Engineer: The target is an archaeal DUF211 domain-containing protein: MAKGLIRIVLDILKPHEPTLPYFAKFLSEVNGVEGVNITLMEIDKETENIKVTMQGNDLNFEEISNAIEQYGGSIHSVDEVVAGKTMVEEVTTPQD

The starting antibody Fv, each chain numbered sequentially, is: VH: EVQLVESGGGLVQPGGSLRLSCAASGFTFSSKGMSWVRQAPGKGLEWVATISADGSSTYYLDSVKGRFTISRDSSKNTLYLQMNSLRAEDTAVYYCAPAVMMIDAYWGQGTLVTVSS VL: DIQMTQSPSSLSASVGDRVTITCKASQNIQLLLAWYQQKPGKAPKTLIYLASKLQTGVPSRFSGSGSGTDFTLTISSLQPEDFATYFCLQVLSSPYTFGQGTKVEIK

The predicted pose of the binder on its target:
Amino acid sequence: MAKGLIRIVLDILKPHEPTLPYFAKFLSEVNGVEGVNITLMEIDKETENIKVTMQGNDLNFEEISNAIEQYGGSIHSVDEVVAGKTMVEEVTTPQD
Amino acid sequence: EVQLVESGGGLVQPGGSLRLSCAASGFTFSSKGMSWVRQAPGKGLEWVATISADGSSTYYLDSVKGRFTISRDSSKNTLYLQMNSLRAEDTAVYYCAPAVMMIDAYWGQGTLVTVSS
Amino acid sequence: DIQMTQSPSSLSASVGDRVTITCKASQNIQLLLAWYQQKPGKAPKTLIYLASKLQTGVPSRFSGSGSGTDFTLTISSLQPEDFATYFCLQVLSSPYTFGQGTKVEIK
Repeated sequence: MAKGLIRIVLDILKPHEPTLPYFAKFLSEVNGVEGVNITLMEIDKETENIKVTMQGNDLNFEEISNAIEQYGGSIHSVDEVVAGKTMVEEVTTPQD
Repeated sequence: EVQLVESGGGLVQPGGSLRLSCAASGFTFSSKGMSWVRQAPGKGLEWVATISADGSSTYYLDSVKGRFTISRDSSKNTLYLQMNSLRAEDTAVYYCAPAVMMIDAYWGQGTLVTVSS
Repeated sequence: DIQMTQSPSSLSASVGDRVTITCKASQNIQLLLAWYQQKPGKAPKTLIYLASKLQTGVPSRFSGSGSGTDFTLTISSLQPEDFATYFCLQVLSSPYTFGQGTKVEIK
């Protein structure tokens, strides 16, 4: 059984715009994303480095990457990748 | 820039033990997962073990599970591989590398482990 | 476990040739693939990360493409220093797995 992507941690370099709250909101709207956490790591005159943690049931990395690049972000590293079975596989059906 | 320097390799008899070290610099070590990768003479690359950034999760190649232990010390920016019950098939150059992709990441130079009578 | 199959296992080429190496994953790995170059007696060197992103300092004649299960490394005009063995790696799920390698040799 193939495992889906349930969590990634990315190191991203982006311009100052959009601001972090807007960037997090945009990423949270990508299909399959259930949570976004952003930590500012370093800020320069033109750019900032951020650590983005994304969680979901079956994350689409290509859509996430495209969304990041659409707003001028550049993925500098993939710091953590977690694959796993979906949360839907946890049976909530009453046992007979 | 990223630098990884492996050490601790050598000649050891079957059943013996060896501890490899990897000194890291040029990146925030505590925020990155780390791996050991090996290459037997004349063969391809084989992943051996990975440890998460905070050290809470470890993963092993089935053939080394129970014999090898990956660990890290973030205060010393150092990754370790404790190798016990060594077998001839463990003979390889051992590299450390970031567990996942990094821009400007380099592998270390490797340290040779030879397991023979 | 995810298996990575490279094609070809070896090839002979001349300086200036266009070289294409493929890597096929046994399941969808999205973009979580890297390409490495290794010369005899040397440590591997990262060429491409996230399927298509060129590592800093890698010449622009190298390019990567693909997503999902089928990936390609292309060298647009082979140079003398490019004769080496090339590996792909998936990092979607442990055990992380390499392709078996493709040796590029002088014709």

Analyst: All structures and mutation effects here are computed predictions, not measurements.

Engineer: Is the heavy-chain V100G + light-chain L50Q mutant a better binder than our starting reference?

Analyst: No, it's predicted to be far poorer. In the reference, heavy-chain V100 rests on target V78 and D79, and light-chain L50 on target F61, I75 and V78. The mutant cannot be placed reliably. Losing hydrophobic packing at either position could be responsible.

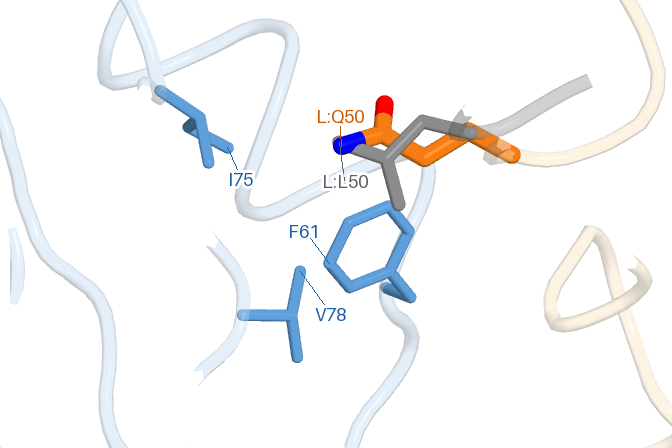
Light-chain L50Q, with the old side chain gray, the new one orange, and target F61, I75 and V78 blue. The close-ups each come from a single predicted structure, whose polar contacts are dashed; the discussion ignores those that don't recur across predictions.

Engineer: Is light-chain L31F an upgrade?

Analyst: No, a predicted downgrade. This CDR-L1 position keeps target F61 and E62 and adds S65, while light-chain Q27 leaves target A2. The ring may be too bulky here.

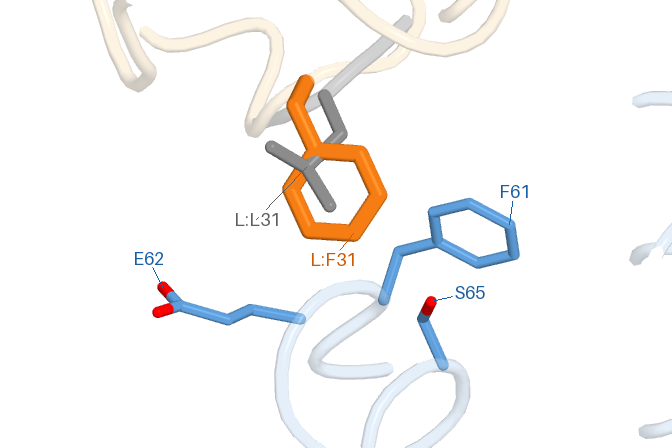
Light-chain L31F beside target F61, E62 and S65.

Engineer: How does heavy-chain M101Q alter the interaction?

Analyst: The modelled interaction is diminished. In CDR-H3, M101 forms a backbone hydrogen bond with target V78, which glutamine only grazes. Light-chain Q27 also loses target A2. A polar amide probably suits the nonpolar valine poorly.

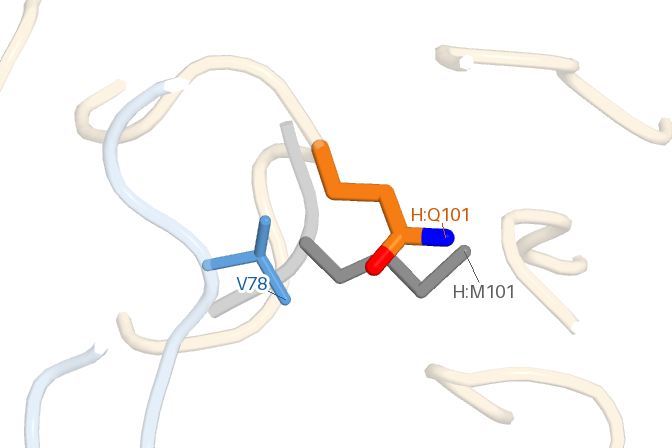
Heavy-chain M101Q beside target V78.

Engineer: Does light-chain L92F make the binder stickier?

Analyst: Yes, it's predicted to be stickier, and becomes the reference. Leucine in CDR-L3 meets only target L5, whereas phenylalanine also covers K3, G4 and A83. That broader coverage apparently outweighs light-chain Q27 losing target A2.

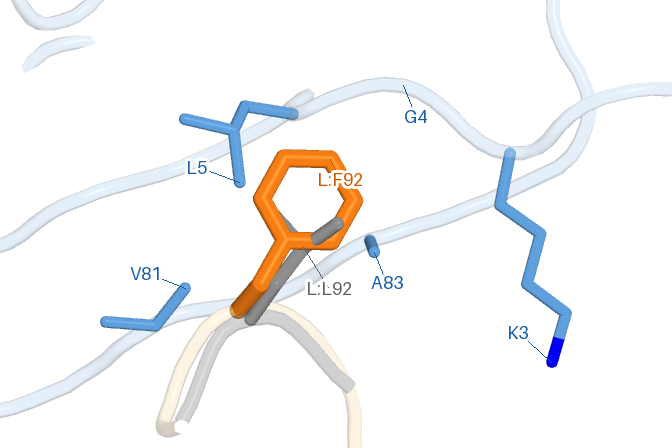
Light-chain L92F among target K3, G4, L5 and A83.

Engineer: Is heavy-chain I103R + light-chain F92L beneficial for engagement?

Analyst: No, it's computed to be detrimental. Arginine in CDR-H3 adds a hydrogen bond to target H76, but the restored leucine reaches only target L5. Heavy-chain Y59 loses packing against target E80 and V82, and heavy-chain V100 its backbone bond to target V78. The reversion could explain this, leaving arginine's effect unknown.

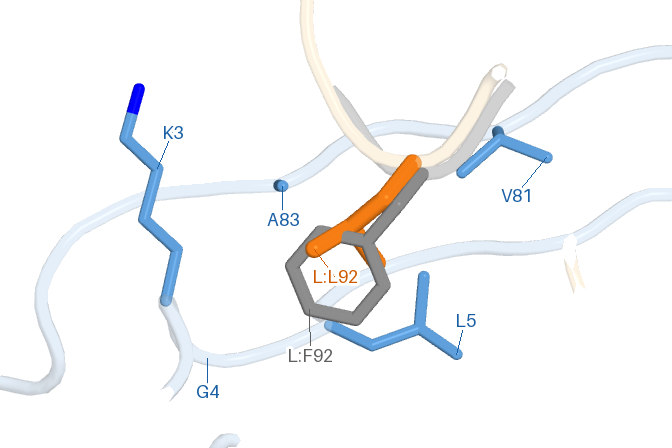
Light-chain F92L among target K3, G4, L5 and A83.

Engineer: Does heavy-chain M101S give a better binder than the reference?

Analyst: No, a poorer one in the prediction. Serine keeps the backbone bond to target V78 but seems too short to nestle against it. Heavy-chain V100 also loses its bond there, and light-chain Q30 its packing against target F61.

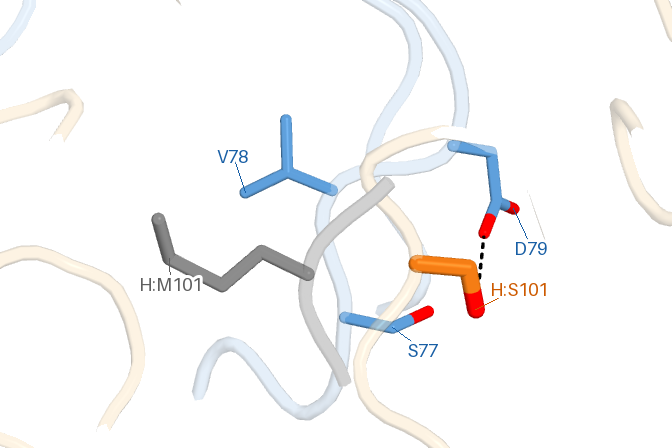
Heavy-chain M101S beside target S77, V78 and D79.

Engineer: Is heavy-chain I103Y + light-chain F92M an upgrade?

Analyst: No, a modelled downgrade. Tyrosine preserves the contacts with target H76. Methionine holds target G4 and L5 but drops K3 and A83, and heavy-chain Y59 leaves target V82. Losing phenylalanine is a plausible cause, though it isn't isolated.

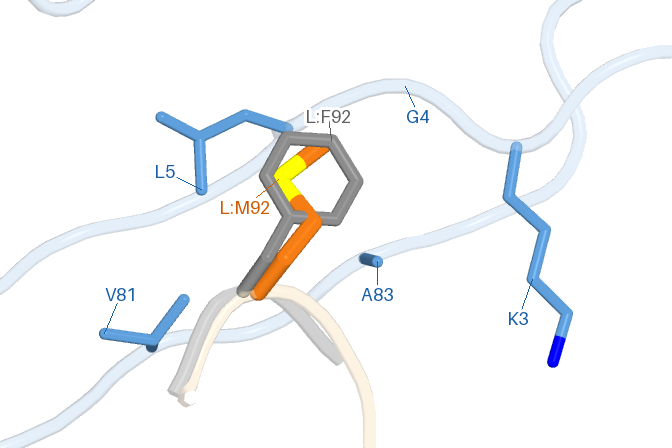
Light-chain F92M among target K3, G4, L5 and A83.

Engineer: State how heavy-chain S57R + M102G alters the interaction.

Analyst: The predicted interaction is enhanced, and both mutations join the reference. In CDR-H2, serine's hydrogen bond to target E80 becomes a salt bridge, with arginine also lying against target R7 despite their like charges. Glycine in CDR-H3 gives up methionine's packing against target S77. The salt bridge may drive the gain, but neither mutation is tested alone.

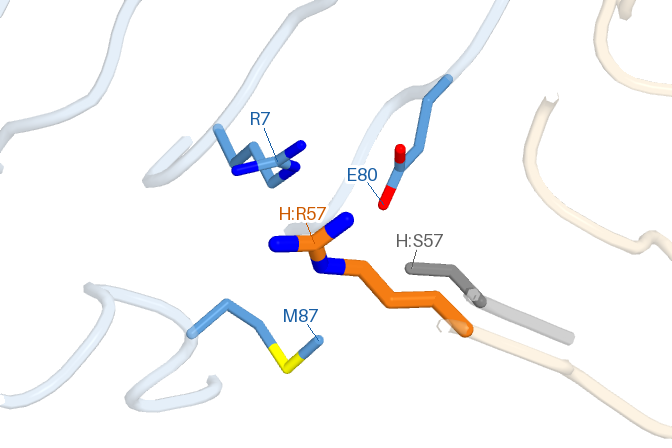
Heavy-chain S57R near target R7, E80 and M87.

Engineer: Does light-chain Y49D make it stickier?

Analyst: No, it's expected to be less sticky. The framework tyrosine hydrogen-bonds to target I75's backbone. Aspartate makes no lasting contact, probably for lack of reach, and light-chain L50 loses target V78.

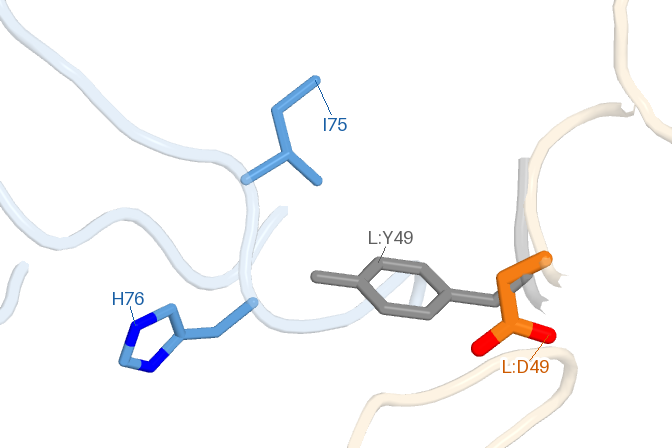
Light-chain Y49D near target I75 and H76.

Engineer: Can heavy-chain Y59W be regarded as beneficial?

Analyst: No, it's predicted to be inconsequential, so tyrosine stays. Either CDR-H2 ring lies against target E80 and V82. Tryptophan loses the hydrogen bond to E80, suggesting that packing matters more here.

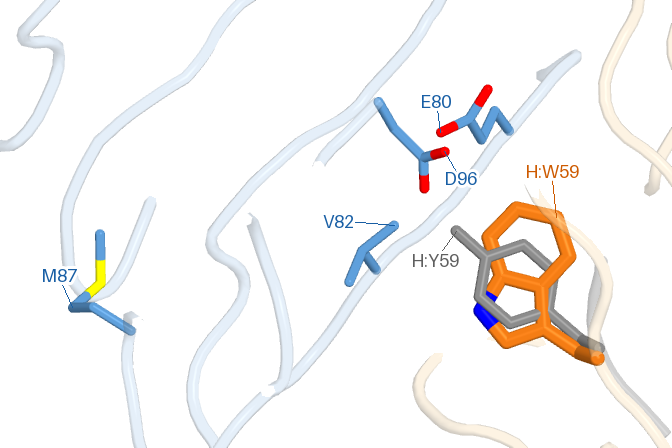
Heavy-chain Y59W beside target E80 and V82.

Engineer: Is the heavy-chain R57W + light-chain L50Y mutant a better binder?

Analyst: No, it's modelled as far poorer. Tryptophan touches target E80 without a salt bridge, while tyrosine keeps leucine's partners. Heavy-chain Y59 and light-chain Y49 lose their hydrogen bonds, and heavy-chain M101 its packing. Light-chain Q27 gains a bond to target K3, but heavy-chain D104 approaches the like-charged target D11. Lost charge pairing, crowding or both could be responsible.

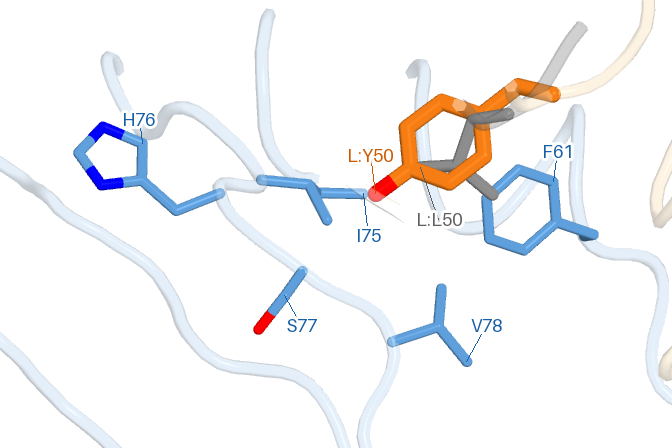
Light-chain L50Y among target F61, I75 and V78.

Engineer: Is heavy-chain S31W + light-chain Q30R an upgrade?

Analyst: No, a large predicted downgrade. The backbone of heavy-chain S31 in CDR-H1 bonds to target K51, and light-chain Q30 in CDR-L1 bonds to the backbone of target L59 and F61. The larger replacements may not fit, but the mutant has no dependable placement to show which is at fault.

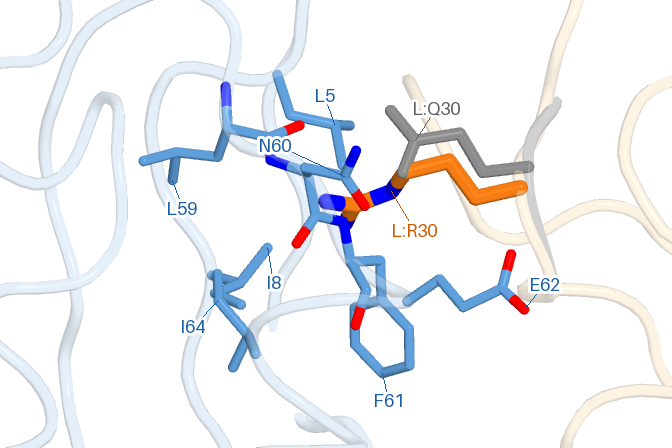
Light-chain Q30R, overlaid on the reference's pose, near target L59, N60 and F61.

Engineer: How does heavy-chain G33P + M101Q alter the interaction?

Analyst: The computed interaction is diminished. Proline in CDR-H1 presses against target D79, which glycine only brushes. Glutamine keeps the backbone bond to target V78 but loses the packing. That echoes M101Q alone, though proline's share is unknown.

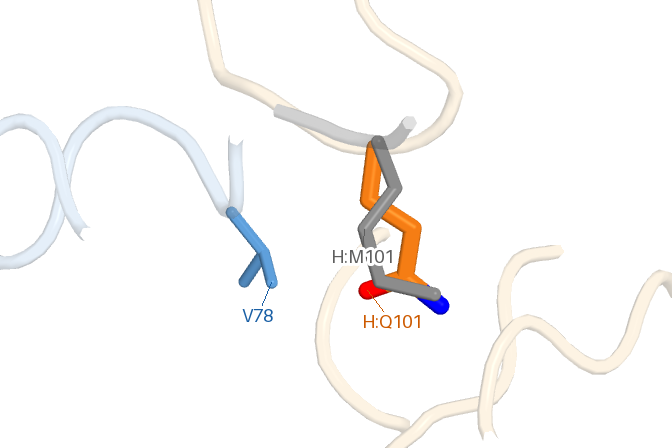
Heavy-chain M101Q beside target V78.

Engineer: Does heavy-chain I103M + light-chain Y49H make it stickier?

Analyst: No, about equally sticky in the prediction, so the reference stands. Methionine keeps isoleucine's contacts with target H76. Histidine loses the bond to target I75, and light-chain L50 leaves target V78. A new hydrogen bond from heavy-chain G33's backbone to target D79 may compensate.

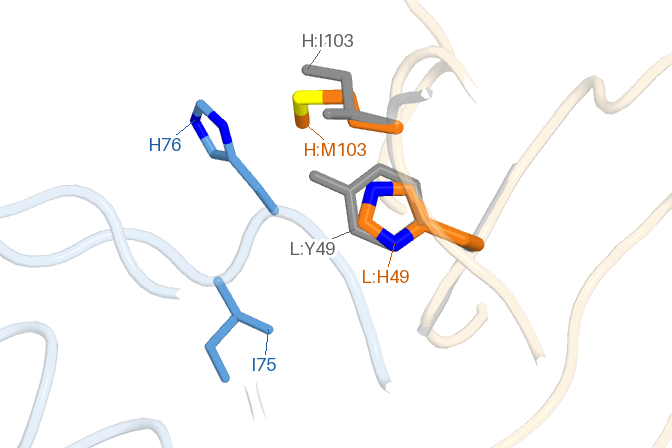
Heavy-chain I103M + light-chain Y49H near target I75 and H76.

Engineer: Is heavy-chain V100L beneficial for engagement?

Analyst: Yes, it's predicted to be beneficial, and joins the reference. This CDR-H3 residue keeps its backbone bond to target V78, while its packing shifts from target V78 and D79 to D79, E80 and V81. The longer side chain seems to reach farther along the strand.

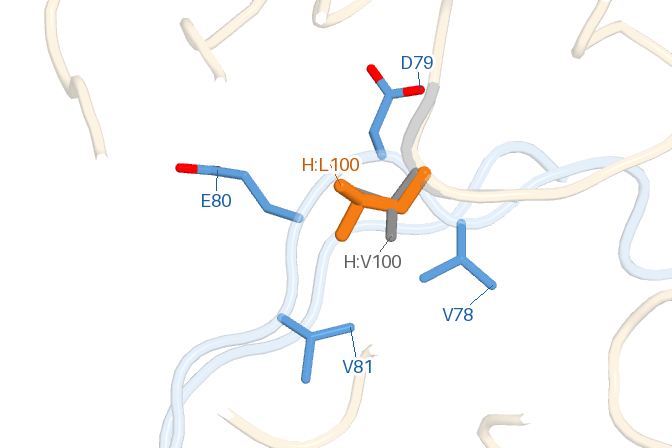
Heavy-chain V100L along target V78, D79, E80 and V81.

Engineer: Does light-chain L32P give a better binder?

Analyst: No, it's expected to be poorer. Leucine in CDR-L1 spans target L5, F61 and V81, while proline keeps only F61 and may distort the loop. Light-chain F92 also loses target G4 and A83, and heavy-chain Y59 its packing against target E80.

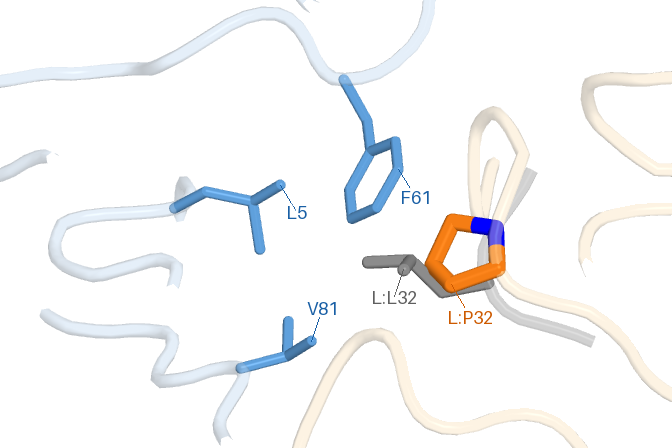
Light-chain L32P among target L5, F61 and V81.

Engineer: Is heavy-chain I103L an upgrade?

Analyst: No, more of a predicted sidegrade, so isoleucine stays. Both isomers rest against target H76 and bond to its backbone, so branching appears unimportant.

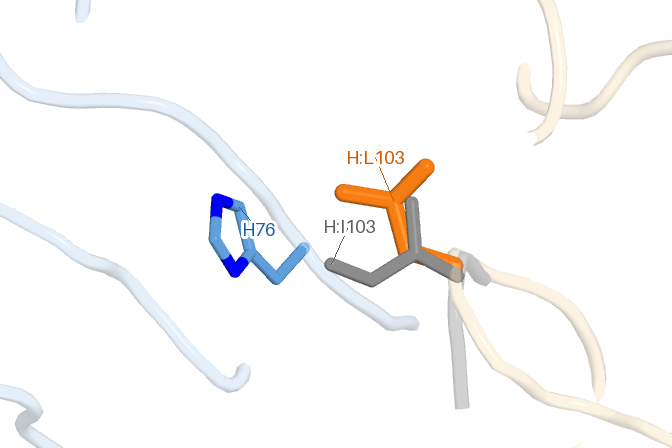
Heavy-chain I103L beside target H76.

Engineer: State how light-chain L31Y alters the interaction.

Analyst: The modelled interaction is diminished. Tyrosine keeps target F61 and E62, but light-chain Q30 loses packing against target F61, and light-chain F92 against target G4. As with phenylalanine here, the ring may disturb the surrounding fit.

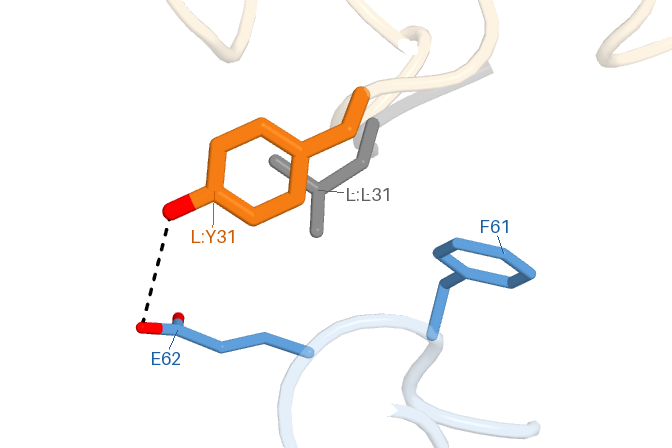
Light-chain L31Y beside target F61 and E62.

Engineer: Which design is best overall?

Analyst: The one with heavy-chain S57R + V100L + M102G and light-chain L92F. It is predicted to bind far better than the start, with a confidently modelled interface: VH: EVQLVESGGGLVQPGGSLRLSCAASGFTFSSKGMSWVRQAPGKGLEWVATISADGSRTYYLDSVKGRFTISRDSSKNTLYLQMNSLRAEDTAVYYCAPALMGIDAYWGQGTLVTVSS VL: DIQMTQSPSSLSASVGDRVTITCKASQNIQLLLAWYQQKPGKAPKTLIYLASKLQTGVPSRFSGSGSGTDFTLTISSLQPEDFATYFCLQVFSSPYTFGQGTKVEIK

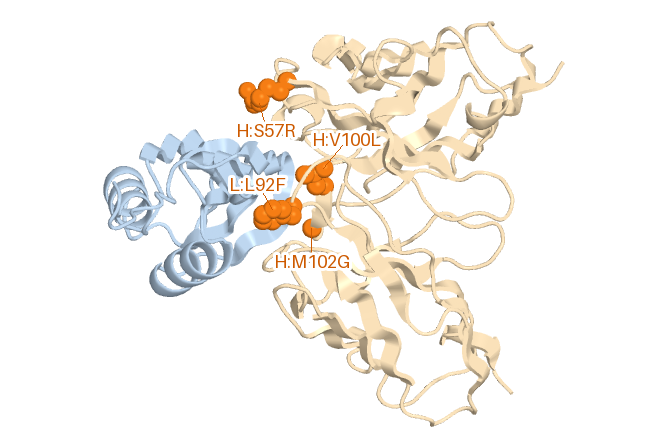
The final complex, with the target pale blue, the binder pale orange and side chains that differ from the start as orange spheres.

Engineer: What does this target want from a binder?

Analyst: The predictions favor CDR-H3 pairing backbone to backbone with the target strand at H76 and V78. On the heavy chain, they prefer leucine at 100 and methionine at 101, while isoleucine or leucine serves at 103, and tyrosine or tryptophan at 59. Heavy-chain R57, facing target E80, is favored together with G102. Salt bridges from heavy-chain K32 to target D11 and light-chain K53 to target E69 persist, though neither is tested.

On the light chain, the predictions favor phenylalanine at 92 over target G4, L5 and A83, and leucines at 31 and 32 around target F61. Light-chain Q30 and L50 look worth keeping, although that evidence comes only from paired mutations. The predictions disfavor serine or glutamine at heavy-chain 101, aromatic rings at light-chain 31, proline at light-chain 32 and aspartate at light-chain 49.